Mutational analysis of a minibinder against gas vesicle protein GvpG

The target is the gas vesicle protein GvpG from Burkholderia.

Target sequence: MFILDNLLAAPIKGMFWIFEEIAQAAEEETIADIEMTKAALIDLYRELESGQIDEAAFEAREQALLDHLDSLETS

Starting minibinder sequence: PSEEEEIEEALEELLRLMGFLYRKFPKGEEGVRRALILIDNFANKVVEDVDDPEEARRAKRRTAIAVILKAAEEYGFSDEFKRSLLRAVQ

Folding the sequences together gives this model.
Amino acid sequence: MFILDNLLAAPIKGMFWIFEEIAQAAEEETIADIEMTKAALIDLYRELESGQIDEAAFEAREQALLDHLDSLETS
Amino acid sequence: PSEEEEIEEALEELLRLMGFLYRKFPKGEEGVRRALILIDNFANKVVEDVDDPEEARRAKRRTAIAVILKAAEEYGFSDEFKRSLLRAVQ
């Protein structure tokens, strides 16, 4: 069935290009989220050093940020 | 301030925070992870102008090793803590 082969080949190429572009954009957004989460962790360490946050609040916020970072790096 | 002065200020803050966290918290895997987050942030700033990805990766590793060795000497990191950091950046 040669007609079927020609029809599938052309649309598949177009869809593959679209998926590749979407995947690249999603990866760039994930990288930005990782960097923002690391920046938030560093700000949290500054707050702890300066005495702006107590250890219980620090522990809860750090764990949430580390969990978020883990989810971003495994996806 | 000049770019050199900004990097020097960032290095001073990095070392201060590394020493603070080392003294305050347990030195296990969590302590290593906190130090690596600080080191990564600084090293990324140092290599942000490097266009060649391979050159950037090598410069980042060299920067991280230098920071670890300086902090280890300044704050007296245990051999285990120092080796864990070095292993992670190589």
């Amino acid at each position: 069935m040669f007609i079927l082969d020609n029809l599938l080949a052309a649309p598949i190429k177009g869809m593959f290009w679209i998926f590749e572009e979407i995947a690249q954009a999603a990866e760039e957004e994930t990288i930005a989220d990782i960097e923002m989460t690391k920046a938030a962790l560093i700000d949290l360490y500054r707050e702890l050093e300066s005495g702006q946050i107590d250890e219980a609040a620090f522990e809860a916020r750090e764990q949430a940020l580390l969990d978020h970072l883990d989810s971003l790096e495994t996806s | 301030p000049s770019e050199e002065e900004e990097i020097e200020e960032a290095l001073e803050e990095l070392l201060r925070l590394m020493g603070f966290l080392y003294r305050k918290f347990p030195k296990g895997e969590e302590g290593v992870r906190r130090a690596l987050i600080l080191i990564d942030n600084f090293a990324n700033k140092v290599v942000e102008d490097v266009d060649d990805p391979e050159e950037a990766r090598r410069a980042k590793r060299r920067t991280a090793i230098a920071v670890i060795l300086k902090a280890a000497e300044e704050y007296g990191f245990s051999d285990e803590f120092k080796r864990s950091l070095l292993r992670a950046v190589q």

All structures and binding changes described here are computational predictions rather than experimental observations.

The first mutant, R16N/L17N/K24M, is predicted to bind much more weakly than the starting design. In the binder's first helix, R16 and K24 originally form salt bridges with target E49 and E55, respectively, while L17 rests against target R46 and E49. The mutant cannot be placed reliably on the target. Losing two charge pairs and a hydrophobic side chain together may explain this, but their separate effects are unknown.

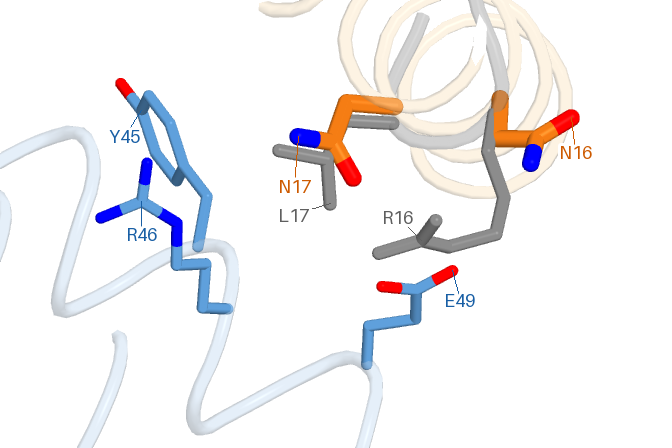
Binder mutations L17N and R16N are laid onto the earlier pose, with old side chains in gray, new ones in orange, and target Y45, R46 and E49 in blue. Here and below, any dashes link polar atoms that lie close in one sampled model; the description keeps to bonds found in a majority of the models.

R16S/N41Q is also expected to reduce affinity greatly. It shortens the binder arginine that pairs with target E49 and lengthens the second-helix asparagine that lies against target I42. No dependable binding geometry emerges, so neither mutation can be singled out as the cause.

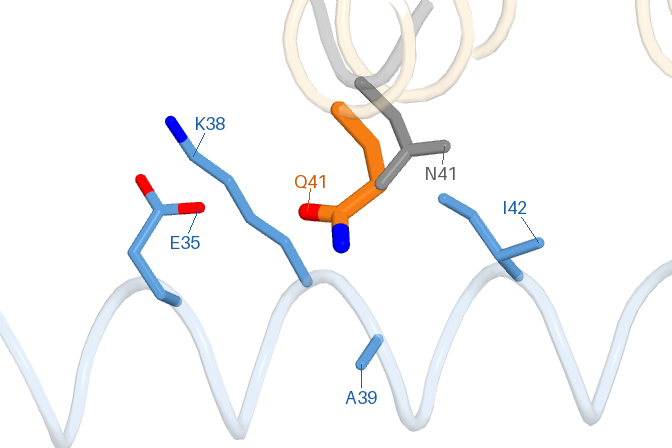
Binder mutation N41Q is shown with target E35, K38, A39 and I42.

With E13R/R16I/N41D, predicted affinity falls steeply, and the starting design remains the current lead. Binder E13 normally pairs with target R46, so an arginine here could turn attraction into repulsion. The other mutations remove the charge facing target E49 and put a carboxylate beside the hydrophobic target I42. These liabilities are inferred from the starting complex, since the mutant's placement is uncertain.

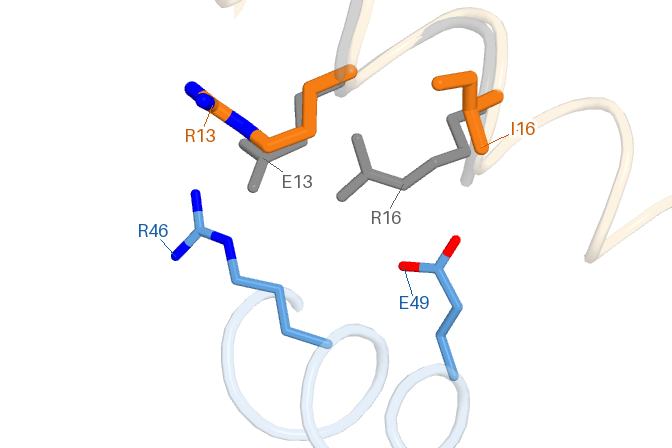
Binder mutations E13R and R16I are superimposed on the earlier pose beside target R46 and E49.

R87S is predicted to bind more tightly and becomes the current lead. Neither arginine nor serine at this position in the binder's fourth helix keeps a steady contact with the target at this stage. The binder settles into a different pose, but direct contacts do not explain the gain.

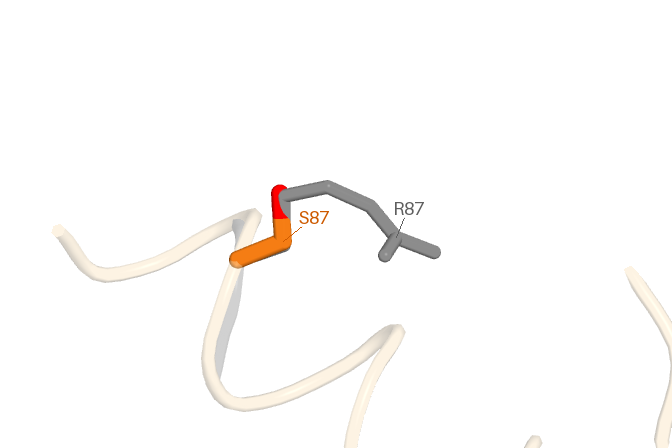
Binder mutation R87S is shown, with no target residue near enough to be drawn.

Added to this lead, R16S/F25M/E30R is expected to enhance affinity, and all three mutations are carried forward. Binder S16 replaces the salt bridge to target E49 with a hydrogen bond, and the loop residue M25 lies against target L48 and F58 as phenylalanine did. In the binder's second helix, E30 had no lasting partner, whereas R30 forms a salt bridge with target E62, hydrogen-bonds to target Q63 and leans on target L66. As the pose shifts, binder L17 gains target Y45 and binder K24 loses target L48. A positive charge plausibly suits this acidic stretch of the target, although E30R is not tested alone. The result also shows that binder position 16 can do without arginine.

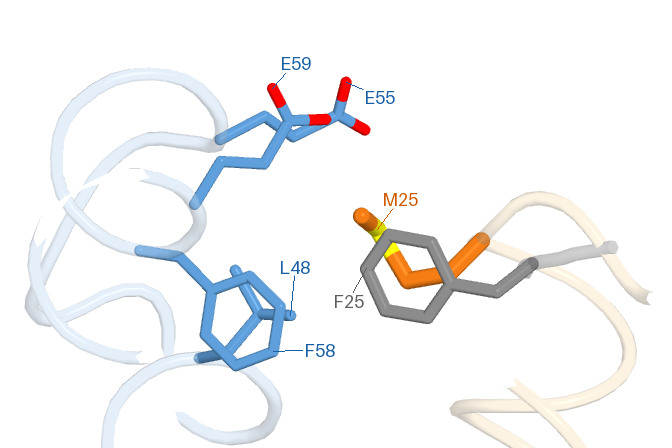
Binder mutation F25M is shown with target L48, E55, F58 and E59.

R30Y/R34N is computed to be highly unfavorable. In the current lead, both binder arginines pair with target E62, and R34 also lies across target Y45 and F58. The mutant has no well-defined position on the target, perhaps because two neutral replacements leave that glutamate without either charged partner.

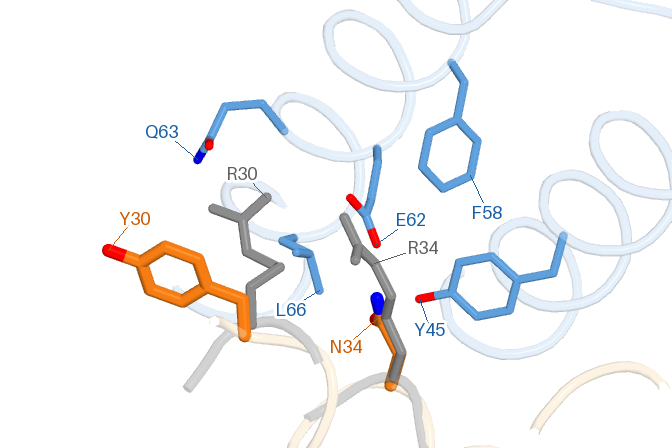
Binder mutations R34N and R30Y are laid onto the earlier pose with target Y45, F58, E62, Q63 and L66.

Predicted affinity falls sharply for R33E/I37V. Binder R33 forms a salt bridge with target D70 and rests on target L66; glutamate loses the bridge and only grazes the leucine. At binder position 37, the smaller valine contacts target L41 in place of target I42. Reversing the charge near an aspartate is a likely cost, though reduced hydrophobic bulk may contribute.

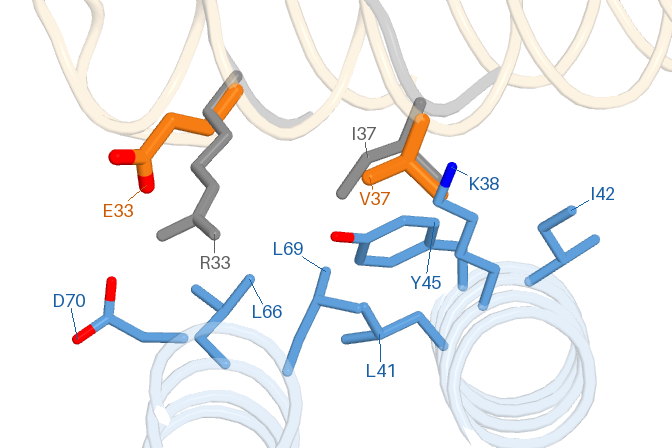
Binder mutations I37V and R33E are shown with target L41, I42, L66 and D70.

K24N/I37Y/D40W is predicted to bind far more weakly. The binder loses the salt bridges from K24 to target E55 and from D40 to target K38, and neither replacement finds a steady partner. In an altered pose, binder Y37 reaches target K38, L41 and L69 instead of I42. The larger ring may fail to compensate for the lost charge pairs, or may itself disturb the fit.

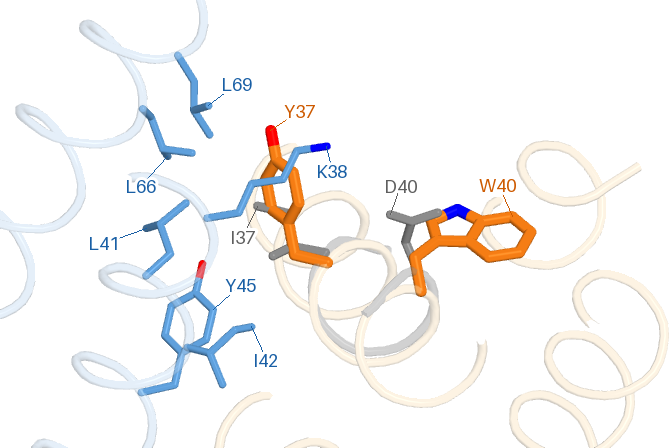
Binder mutations I37Y and D40W are shown with target K38, L41, I42 and L69.

F20N leaves predicted affinity essentially unchanged and is not retained. In the binder's first helix, F20 touches target L48 and E49, while asparagine keeps only the latter. The pose adjusts so that binder L21 meets target F58, binder R33 pairs with target E73 and binder L36 reaches target M15, while binder L17 and I37 lose target Y45 and I42, respectively. These changes may offset one another, and the aromatic ring appears dispensable.

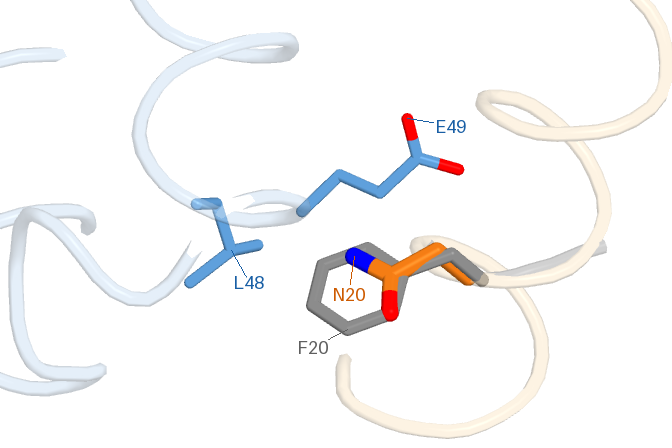
Binder mutation F20N is shown with target L48 and E49, with the old binder laid onto the new pose.

With L11E/Y75M, predicted affinity rises, making this mutant the current lead. The mutations lie in the binder's first and third helices, and neither position contacts the target steadily before or after. The pose nevertheless changes, bringing binder L36 against target M15 and F16 and binder I37 against target L41. The benefit may come indirectly from this added hydrophobic contact, but it cannot be assigned to either mutation.

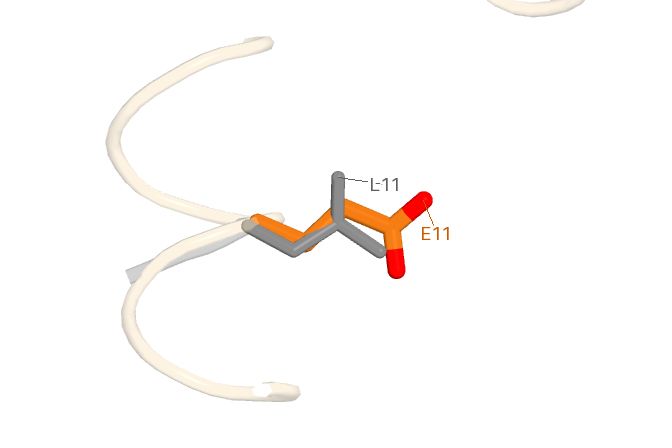
Binder mutation L11E is shown with the old binder laid onto the new pose and no target residue close enough to be drawn.

F20K/R34L is expected to reduce affinity severely. Leucine cannot reproduce the salt bridge from binder R34 to target E62, and lysine replaces the ring beside target L48 and E49. The modelled complex is too uncertain to reveal new contacts. Because binder position 20 tolerates asparagine, R34L is the likelier cause, although lysine may carry its own penalty.

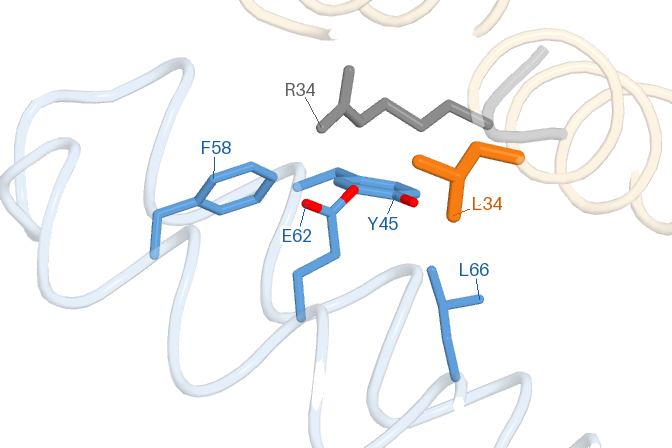
Binder mutation R34L is shown with target Y45, F58, E62 and L66.

R30Y/R33Y/N44S is computed to be strongly unfavorable. Binder Y30 keeps none of the arginine's contacts with target E62, Q63 and L66. Binder Y33 lies against target L7, F19 and L66 but gives up the salt bridge to target D70. Binder S44 loses the asparagine's faint contact with target E20 and K38, and the shifted pose separates binder I37 from target L41. Aromatic contact seems a poor substitute for charge pairing along this acidic surface.

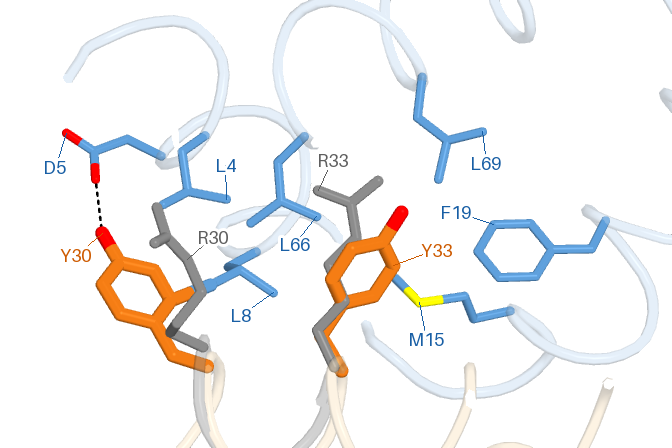
Binder mutations R33Y and R30Y are shown among target residues including M15, F19, L66 and L69.

R33K/R57V/S84I is predicted to bind more weakly. Binder K33 preserves the salt bridge to target D70 while moving from target L66 to M15. In the binder's third helix, V57 loses both the arginine's contact with target W17 and its salt bridge to target E21. Binder I84 rests against target L8 and I12, where serine only brushed I12. The loss at position 57 may outweigh that gain, and keeping a positive charge at 33 may be why the decline is smaller than in the mutants carrying glutamate or tyrosine there.

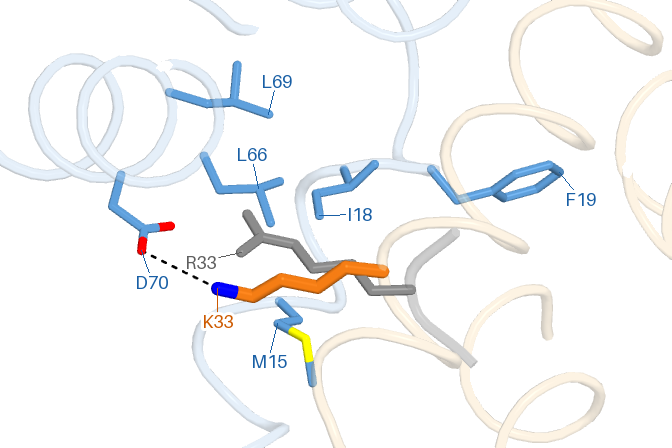
Binder mutation R33K is shown with target M15, F19, L66 and D70.

The single mutation I37S is expected to reduce affinity greatly. Binder I37 sits against target L41 and I42, whereas serine only skims these residues and target Y45. The pose moves, and binder L36 and I39 lose target M15 and F16, respectively. With no accompanying mutation, this is good evidence that hydrophobic bulk at position 37 helps seat the binder's second helix.

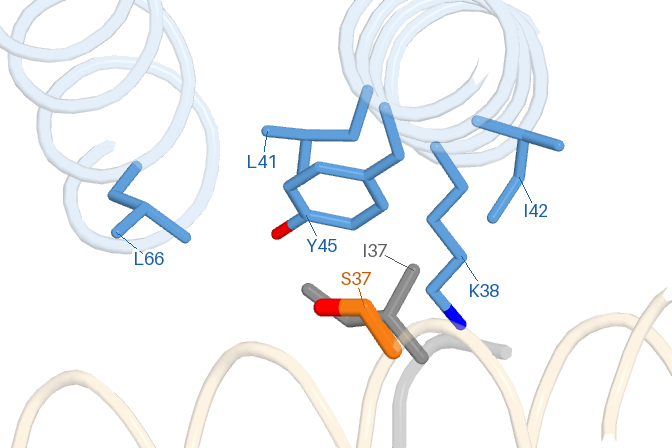
Binder mutation I37S is shown with target K38, L41, I42, Y45 and L66.

For L17F/R34I/R61Q, predicted affinity falls steeply. Binder F17 keeps the contacts with target Y45, R46 and E49, and binder Q61 stays against target W17. Binder I34 still touches target Y45 but cannot form the salt bridge to target E62. Elsewhere, binder S16, R33 and I37 lose target E49, L66 and L41, respectively, while binder R33 gains a salt bridge to target E73 and binder Q90 a backbone hydrogen bond to target W17. The missing charge at position 34 is a plausible cause, though not an isolated one.

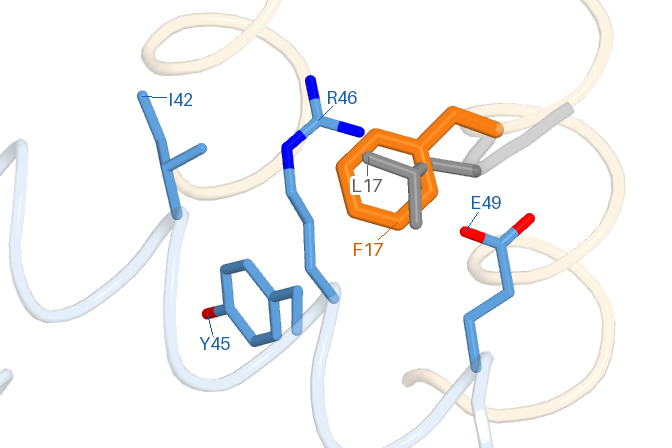
Binder mutation L17F is shown with target I42, Y45, R46 and E49.

E13M/R34E is predicted to bind much more weakly. Methionine removes the binder's charge pair with target R46, and glutamate at position 34 would face the like-charged target E62. Repulsion is a reasonable inference, but there is no trustworthy structure of the mutant complex to confirm it.

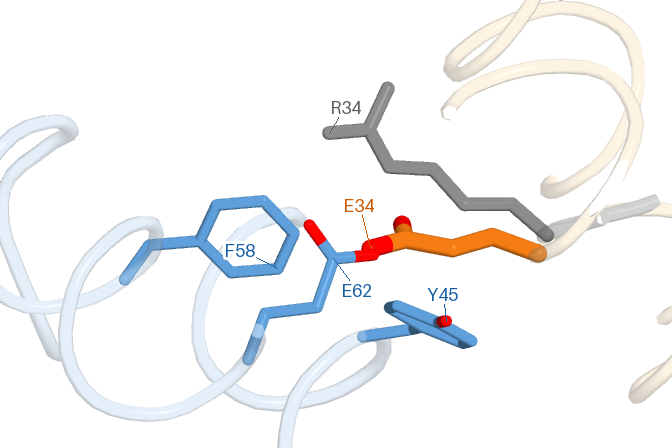
Binder mutation R34E is superimposed on the earlier pose with target Y45, F58 and E62.

R34F/L36R/S84Y is computed to be very unfavorable. Binder F34 retains target Y45 but loses target E62, binder R36 gives up the leucine's contacts with target M15 and F16, and binder Y84 loses the light touch on target I12. In the shifted pose, binder R30 also loses its salt bridge, its hydrogen bond and its contact with target L66. The mutant appears to mismatch two surfaces, offering a nonpolar ring to an acidic site and a charge to a hydrophobic one.

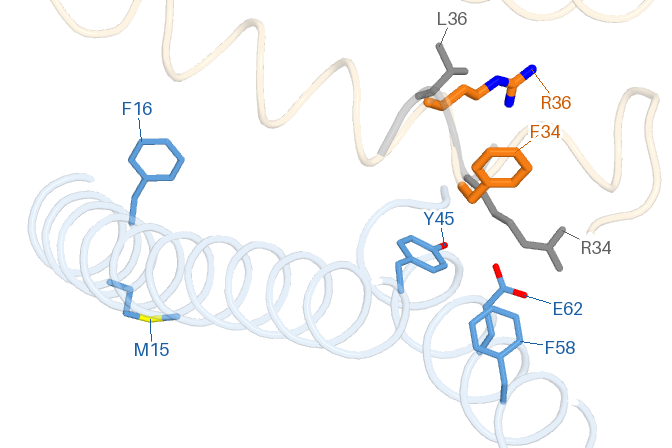
Binder mutations R34F and L36R are shown with target M15, F16, Y45, F58 and E62.

The best design overall is L11E/R16S/F25M/E30R/Y75M/R87S. It is predicted to bind much more tightly than the starting design, and its interface is modelled with confidence.

Final minibinder sequence: PSEEEEIEEAEEELLSLMGFLYRKMPKGERGVRRALILIDNFANKVVEDVDDPEEARRAKRRTAIAVILKAAEEMGFSDEFKRSLLSAVQ

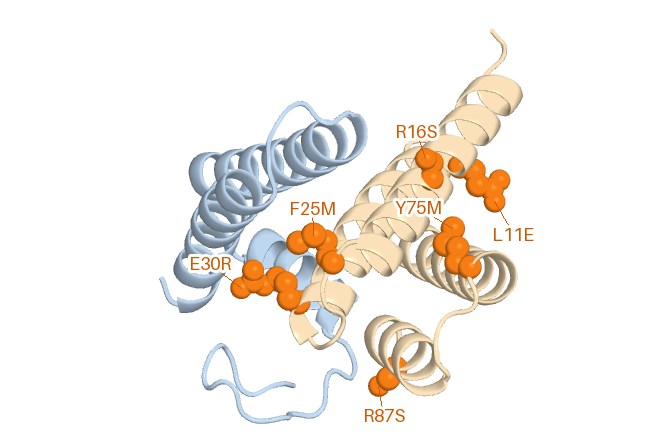
The whole final complex is shown with the target in pale blue, the binder in pale orange and the side chains that differ from the start as orange spheres.

The predictions favor a binder whose second helix combines positive charge with hydrophobic contact. Binder R30 and R34 pair with target E62, and binder R33 with target D70. Every mutant that replaces R34 is predicted to bind far more weakly, although each carries other mutations. Binder I37, facing target L41 and I42, has the most direct support as a hydrophobic anchor. It is flanked by binder L36 on target M15 and F16 and binder L38 on target I42 and Y45.

Around this center, the favored design keeps salt bridges from binder E13, K24, D40, R57 and K60 to target R46, E55, K38, E21 and E20, respectively. Nonpolar binder residues L17 and L21 cover target Y45, and binder M25 meets target F58. The binder's third helix lies against target F16 and W17, while binder residues 87 to 89 form backbone hydrogen bonds with target G14 to W17. Binder positions 16 and 20 can accept small polar side chains, and mutations away from the interface may help by adjusting the pose. The predictions argue against neutralizing or reversing the second-helix arginines, placing a small polar residue at binder position 37 and, less certainly, introducing a charge at binder position 36.